# Side-chain substitutions in a minibinder against the RelE toxin

The binder covers a largely hydrophobic surface of the RelE toxin of the RelE/RelB toxin-antitoxin system from Pseudidiomarina woesei, formed by the C-terminal helix, the adjoining strands and a helix near the N terminus. The starting design, a helical protein of 92 residues, lays its second helix across this surface with its third alongside.

Target sequence: MTFVETSLFTRQMNECSTDDELRMLQIELIANPEKGAVIPGAGGLRKVRMGIGNSGKSGGARVINYFAQPEYIYLLFVYLKSKKINLSAKEKSILTTLVAQLKGDMK

Starting design: NKKKKKAKKKKKKLKKELEILYRYFKEVKREIKKNGGKATRRTRRLMRFIRRRLVEALVEIVLVMQVLGPDEELEEMFEMIKEMLEYMRKFQ

Modelled complex:
Amino acid sequence: MTFVETSLFTRQMNECSTDDELRMLQIELIANPEKGAVIPGAGGLRKVRMGIGNSGKSGGARVINYFAQPEYIYLLFVYLKSKKINLSAKEKSILTTLVAQLKGDMK
Amino acid sequence: NKKKKKAKKKKKKLKKELEILYRYFKEVKREIKKNGGKATRRTRRLMRFIRRRLVEALVEIVLVMQVLGPDEELEEMFEMIKEMLEYMRKFQ
Repeated sequence: MTFVETSLFTRQMNECSTDDELRMLQIELIANPEKGAVIPGAGGLRKVRMGIGNSGKSGGARVINYFAQPEYIYLLFVYLKSKKINLSAKEKSILTTLVAQLKGDMK
Repeated sequence: NKKKKKAKKKKKKLKKELEILYRYFKEVKREIKKNGGKATRRTRRLMRFIRRRLVEALVEIVLVMQVLGPDEELEEMFEMIKEMLEYMRKFQ
């Protein structure tokens, strides 16, 4: 399993989490690459919960990722659960274009 | 407010980065034309660099759009990215 981070994801993780928290997420995704919820209309992107410190069930972060079967997981960006994200149709269109590009790059 | 100001600064930075990437893209087109419509190994490497940076730009556009809402410049940047990706797909 190969994890590919965007530079944005790396910066966000450096600001909001620890290396141990990233390792725990990676272990979870290795065990279950399809973990988390599929984002409707975004080309197969998923959001998966990631613990940050002792933030509890209502806290923590969401990692937006793409499982490019069978061996790649793209870690795209992070947001805190307290900062609600509602993707517009246009934003989903942008993400669908992104996913199509990720699929093409694998070949 | 502070969040919108930060997002507008990110938009400016993203626009400048896309202008640079578009200059590299024009170089790609020029090199392919000079090489009889075919991409060399060096040109393919440059295209992979551009595509990777464009993927990151798409993520950043979404995040800035989340803060600013609909924005004409962000939409123009998206169209610009689509143009570059569509062209380069022919040579994957």

All structures and binding changes are computed rather than measured, reflecting how a structure prediction model rates each variant's interface. Every substitution is in the binder, and each variant is made from and compared with the running best, initially the starting design.

## 1. L63M

Leu63, in the binder's second helix, rests against target Leu8 and Phe77. With methionine here the modelled interface improves, and L63M is carried forward. Met63 keeps both partners, while binder Val59 now also reaches Leu8. The flexible, unbranched side chain may fit this hydrophobic patch more comfortably.

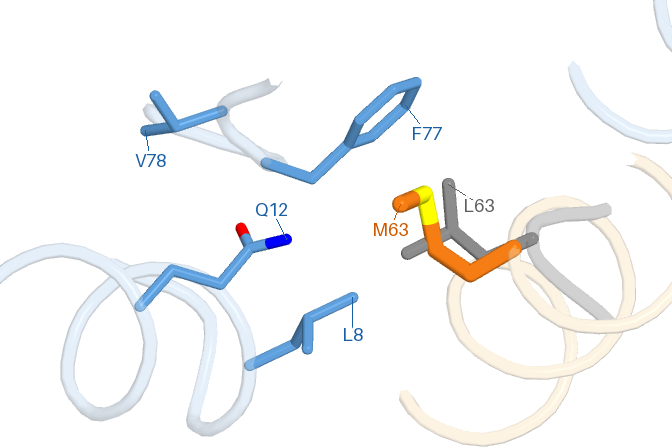
L63M near target Leu8, Gln12 and Phe77, with the old side chain gray, the new one orange and target residues blue. Only one of the repeated predictions is pictured each time, with dashes for its possible hydrogen bonds; the text counts only contacts that most of the models share.

## 2. E60D and V62T

In the second helix, Glu60 touches target Leu8 and forms a salt bridge with Arg11, while Val62 sits against target Glu91, Ile94 and Leu95. Predicted affinity decreases sharply, and both substitutions are discarded. Asp60 retains the bridge, but Thr62 now contacts Leu8 and Phe77, on another part of the site. The binder appears to have shifted, perhaps because a hydroxyl suits the original hydrophobic setting poorly, though neither substitution is tested alone.

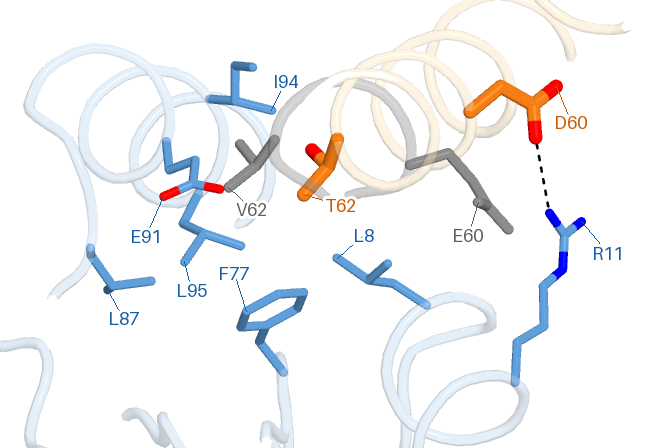
E60D and V62T with target Leu8, Arg11, Phe77, Glu91, Ile94 and Leu95.

## 3. V59P

Binder Val59 lies at the center of the interface, against target Leu8, Phe77 and Leu98. Proline is predicted to be tolerated, without advantage, so valine stays. Pro59 keeps Leu8 and Leu98 but loses Phe77. Its compact nonpolar ring may replace much of valine's bulk, although proline usually strains a helix.

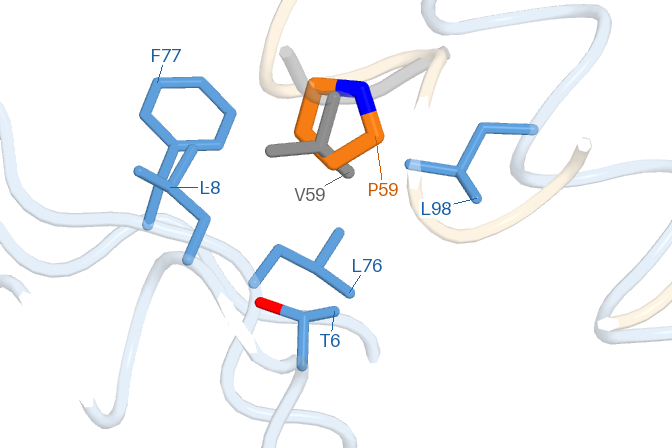
V59P beside target Leu8, Phe77 and Leu98.

## 4. V59L and L85F

Val59 again faces target Leu8, Phe77 and Leu98, and Leu85, in the binder's third helix, touches target Gln101. The modelled interaction gets stronger, and both substitutions enter the running best. Leu59 gives up Leu8 but reaches Thr6 and Leu76 as well as Phe77 and Leu98, while Phe85 adds target Thr97. Fuller packing is the likely cause, though this variant cannot apportion it between the two.

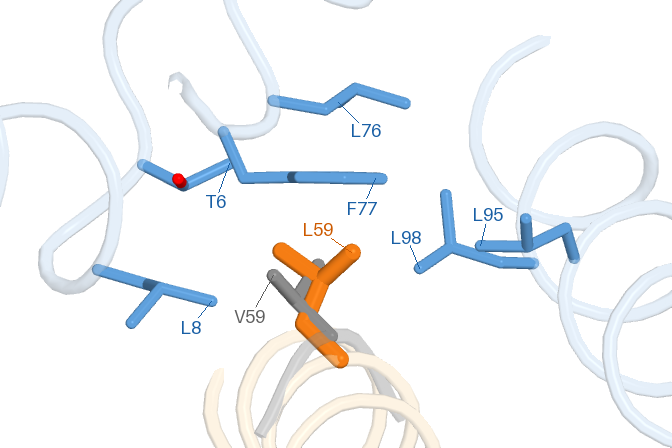
V59L among target Thr6, Leu8, Leu76, Phe77 and Leu98.

## 5. L59M

Binder Leu59 occupies the space between target Thr6, Leu76, Phe77 and Leu98. With methionine the modelled interface deteriorates greatly, so leucine is retained. Met59 loses only Phe77. Proline lost that contact without penalty, so the contacts alone do not explain the drop; a long, flexible chain may simply fit this space badly.

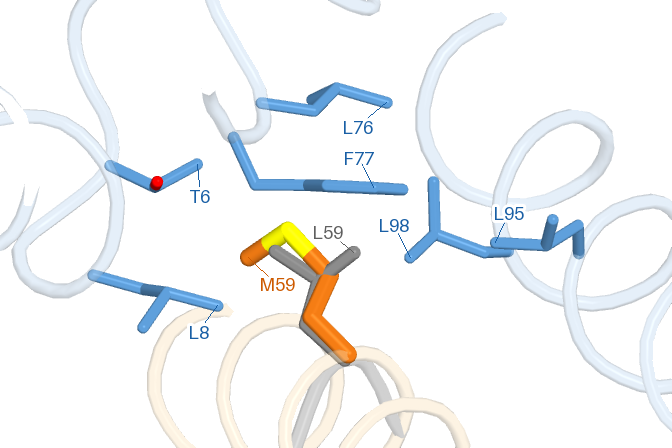
L59M with target Thr6, Leu76, Phe77 and Leu98.

## 6. R51M and V55I

Earlier in the second helix, Arg51 forms a salt bridge with target Asp105, and Val55 contacts target Leu98 and Gln101. The variant is level with the running best by the score and is not adopted. Met51 loses the bridge and only grazes Gln101, whereas Ile55 adds target Leu102. Either the bridge matters little or the added packing offsets its loss.

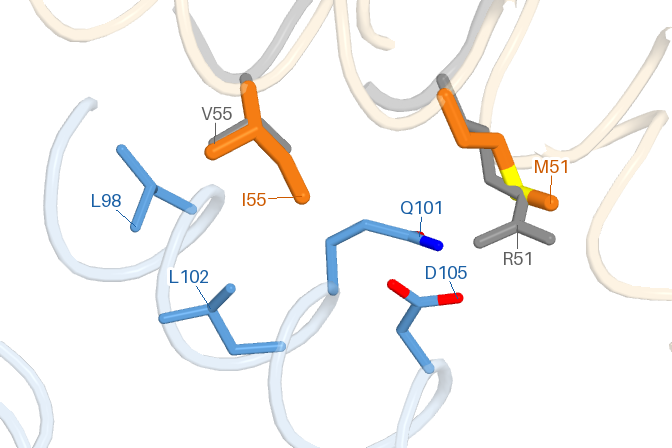
R51M and V55I facing target Leu98, Gln101, Leu102 and Asp105.

## 7. E56Q and M63Q

Binder Glu56 touches target Thr6 and hydrogen-bonds to both the side chain and backbone of Ser7; Met63 covers target Leu8 and Phe77. The pair is predicted to be damaging and is dropped. Gln56 keeps only the bond to the serine side chain, and Gln63 trades Phe77 for a hydrogen bond to target Gln12. The lost backbone bond, a polar group on the hydrophobic patch, or both could be responsible.

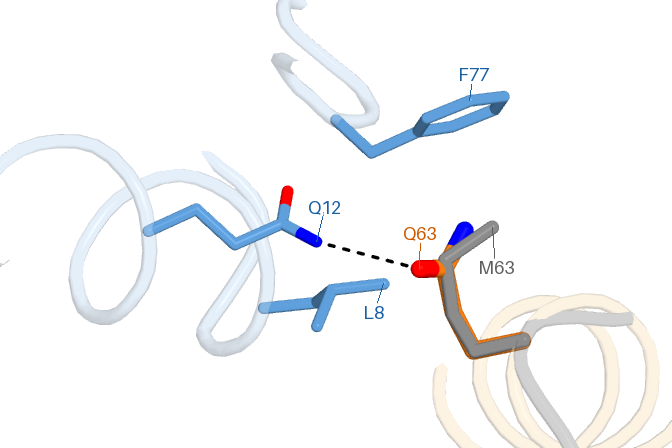
M63Q near target Leu8, Gln12 and Phe77.

## 8. M63L and K82R

Binder Met63 lies on target Leu8 and Phe77, while Lys82, in the third helix, just brushes target Thr97. The modelled interaction gets weaker, leaving the running best unchanged. Both new residues keep the same partners, so the contacts offer no explanation. The result agrees with the preference for methionine in variant 1, although Arg82 may contribute.

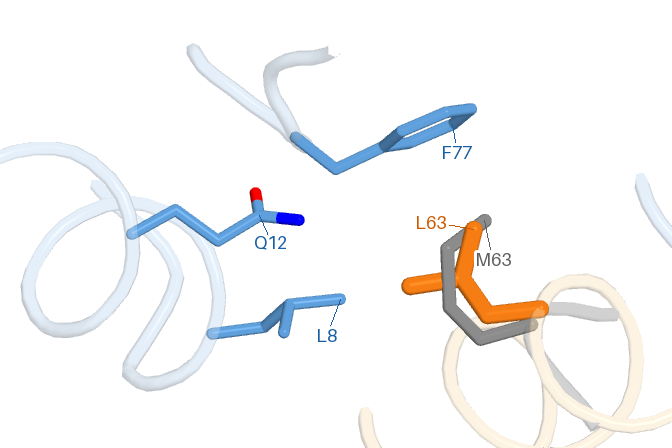
M63L beside target Leu8 and Phe77.

## 9. Q66R and F85D

Gln66, in the second helix, hydrogen-bonds to target Glu91 and the backbone of Asn86; binder Phe85 lies over target Thr97 and Gln101. This variant is far inferior by the score and is set aside. Arg66 keeps the Asn86 bond, touches target Ile85 and Leu87, and replaces the hydrogen bonds to Glu91 with a salt bridge. Asp85 scarcely reaches Gln101. The cost may come from disturbing the glutamine's bonding pattern or from placing a charge where a ring packed.

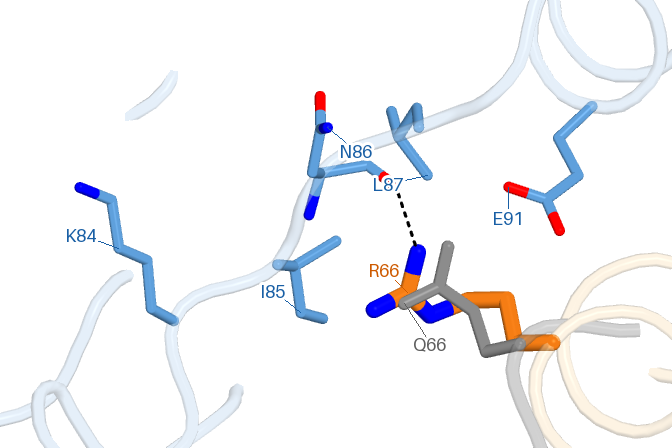
Q66R with target Ile85, Asn86, Leu87 and Glu91.

## 10. E60Q

Binder Glu60 pairs with target Arg11. Replacing it with neutral glutamine leaves predicted affinity about the same, and glutamate is kept. Gln60 makes only glancing contact with Arg11 and Leu8. The salt bridge apparently contributes little, as is common for charge pairs exposed to water.

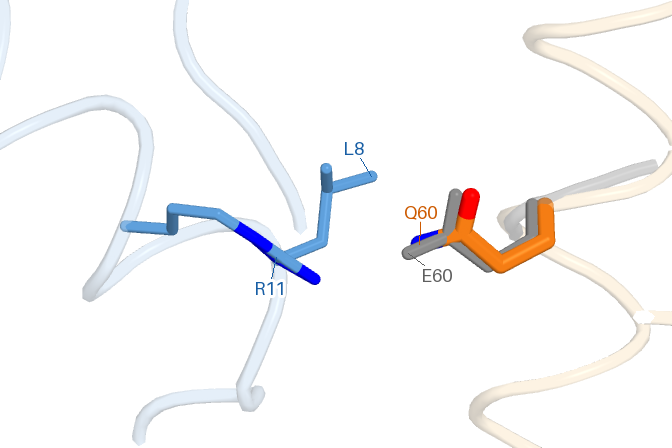
E60Q next to target Leu8 and Arg11.

## 11. L58H and M65F

Two second-helix residues face the target's C-terminal helix: Leu58 meets Ile94, Thr97 and Leu98, and Met65 meets Lys90, Glu91 and Ile94. The substitutions are predicted to be tolerated but bring no gain and are not carried forward. Each ring keeps its predecessor's partners, suggesting that this flank accommodates several shapes.

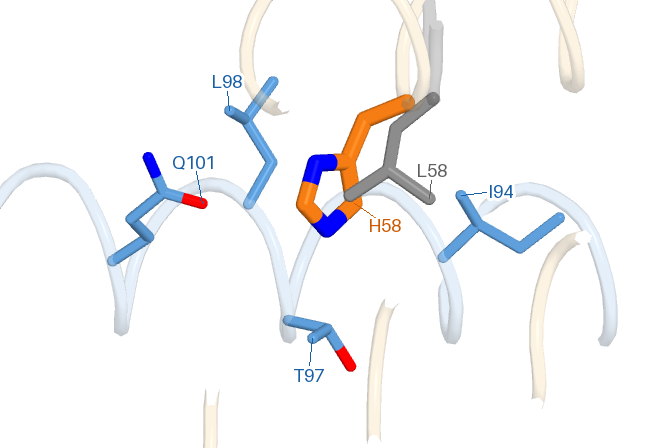
L58H against target Ile94, Thr97 and Leu98.

## 12. V55L and E56I

Binder Val55 contacts target Leu98 and Gln101, and Glu56 bonds to target Ser7 beside Thr6. Predicted affinity decreases, so neither substitution is kept. Leu55 has the same partners as valine, but Ile56 touches only Thr6 and cannot form the hydrogen bonds. Their loss is a plausible cause, consistent with variant 7, though position 56 is never changed alone.

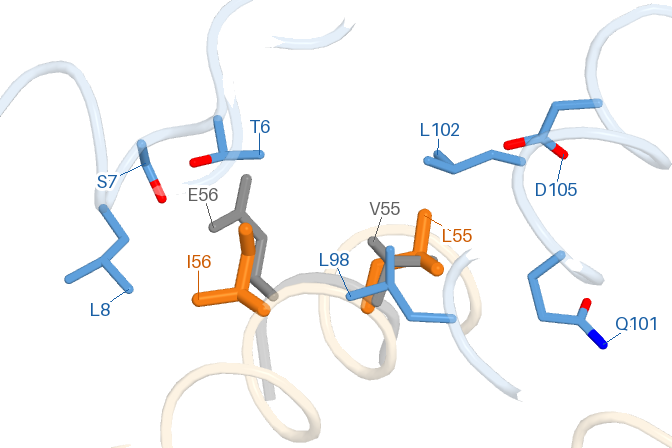
V55L and E56I with target Thr6, Ser7, Leu98 and Gln101.

## 13. R51H and P70V

Binder Arg51 bridges to target Asp105, and Pro70, in a binder loop, lightly touches target Lys90. The modelled interface is essentially unchanged, and the running best stands. His51 hydrogen-bonds to target Gln101 instead, while Val70 settles against Lys90. As in variant 6, the Asp105 bridge appears replaceable.

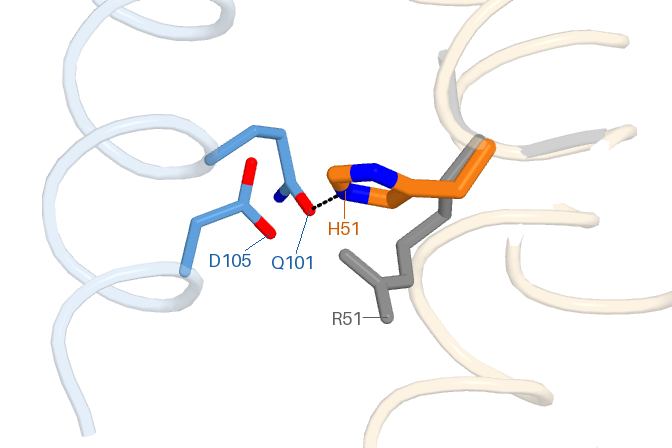
R51H near target Gln101 and Asp105.

## 14. K3E and R52W

Lys3, in the binder's first helix, lies near the like-charged target Lys83; Arg52, in the second, has no steady target partner. The combination is predicted to be advantageous and becomes the running best. Trp52 spreads over target Val4, Thr6, Tyr74 and Met106, and binder Arg51 gains a hydrogen bond to the Asp105 backbone. Glu3 makes no steady contact but removes the like-charge pairing. Burial of the largely nonpolar patch under the indole seems the likelier cause, although charge relief may also help.

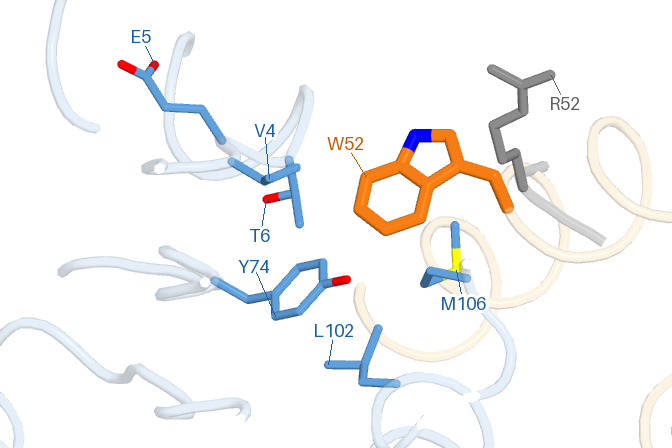
R52W with target Val4, Thr6, Tyr74 and Met106.

## 15. F85Q

Binder Phe85 covers target Thr97 and Gln101. Glutamine scores about equally, and phenylalanine remains. Gln85 hardly touches either residue, while small contacts rearrange nearby. The ring thus seems dispensable, which points indirectly to Leu59 as the main source of the gain in variant 4.

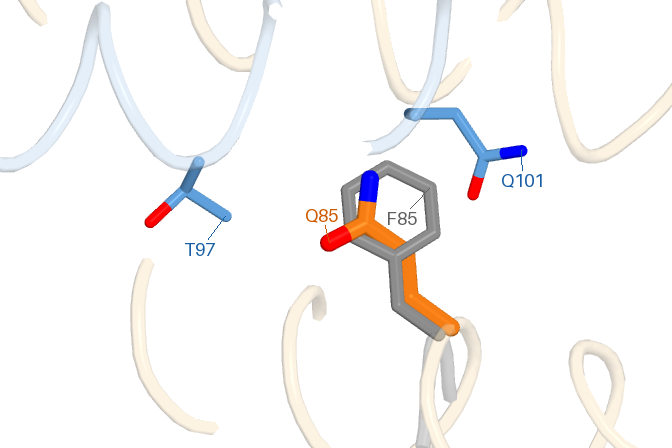
F85Q opposite target Thr97 and Gln101.

## 16. V62A

Binder Val62 sits against target Glu91, Ile94 and Leu95. The modelled interaction is about as strong with alanine, which is not adopted. Ala62 loses Glu91 but keeps both hydrophobic partners. Reduced size is evidently acceptable here, so any harm from threonine in variant 2 more likely reflects its polarity.

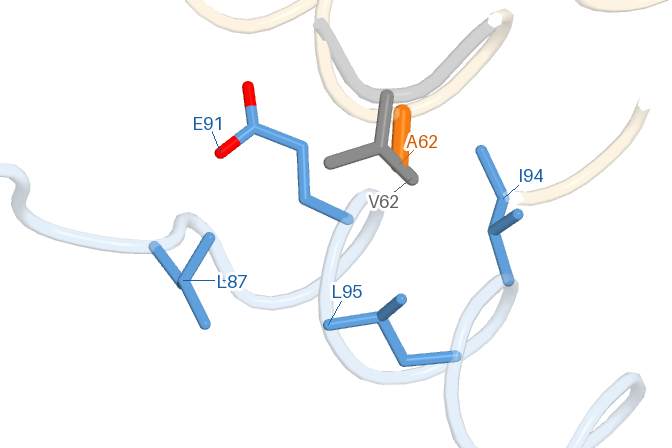
V62A near target Glu91, Ile94 and Leu95.

## Final design and preferences of the target

The overall best is variant 14, which carries K3E, R52W, V59L, L63M and L85F. It is far superior to the starting design by the score, and its interface is predicted with confidence.

Final design: NKEKKKAKKKKKKLKKELEILYRYFKEVKREIKKNGGKATRRTRRLMRFIRWRLVEALLEIVMVMQVLGPDEELEEMFEMIKEMFEYMRKFQ

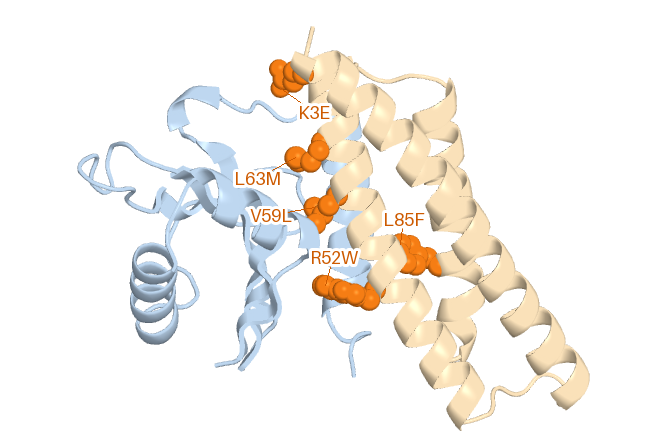
The whole final complex, with the target pale blue, the binder pale orange and side chains that differ from the start as orange spheres.

The predictions favor a helix with closely fitted nonpolar side chains: leucine at binder position 59 against target Leu76, Phe77 and Leu98, methionine at 63 over Leu8 and Phe77, and a small nonpolar residue at 62 against Ile94 and Leu95. From paired substitutions, they also appear to favor tryptophan at 52 on the Val4, Tyr74 and Met106 patch, and two polar anchors: Glu56 at target Ser7, and Gln66 at target Asn86 and Glu91.

Binder positions 51, 58, 65 and 85 accept some variety, and the salt bridges to target Arg11 and Asp105 seem optional. The clearest thing to avoid in the models is methionine at 59. Polar residues at 62 or 63, loss of Glu56, arginine at 66 and aspartate at 85 are also suspect, though each is seen only alongside another substitution.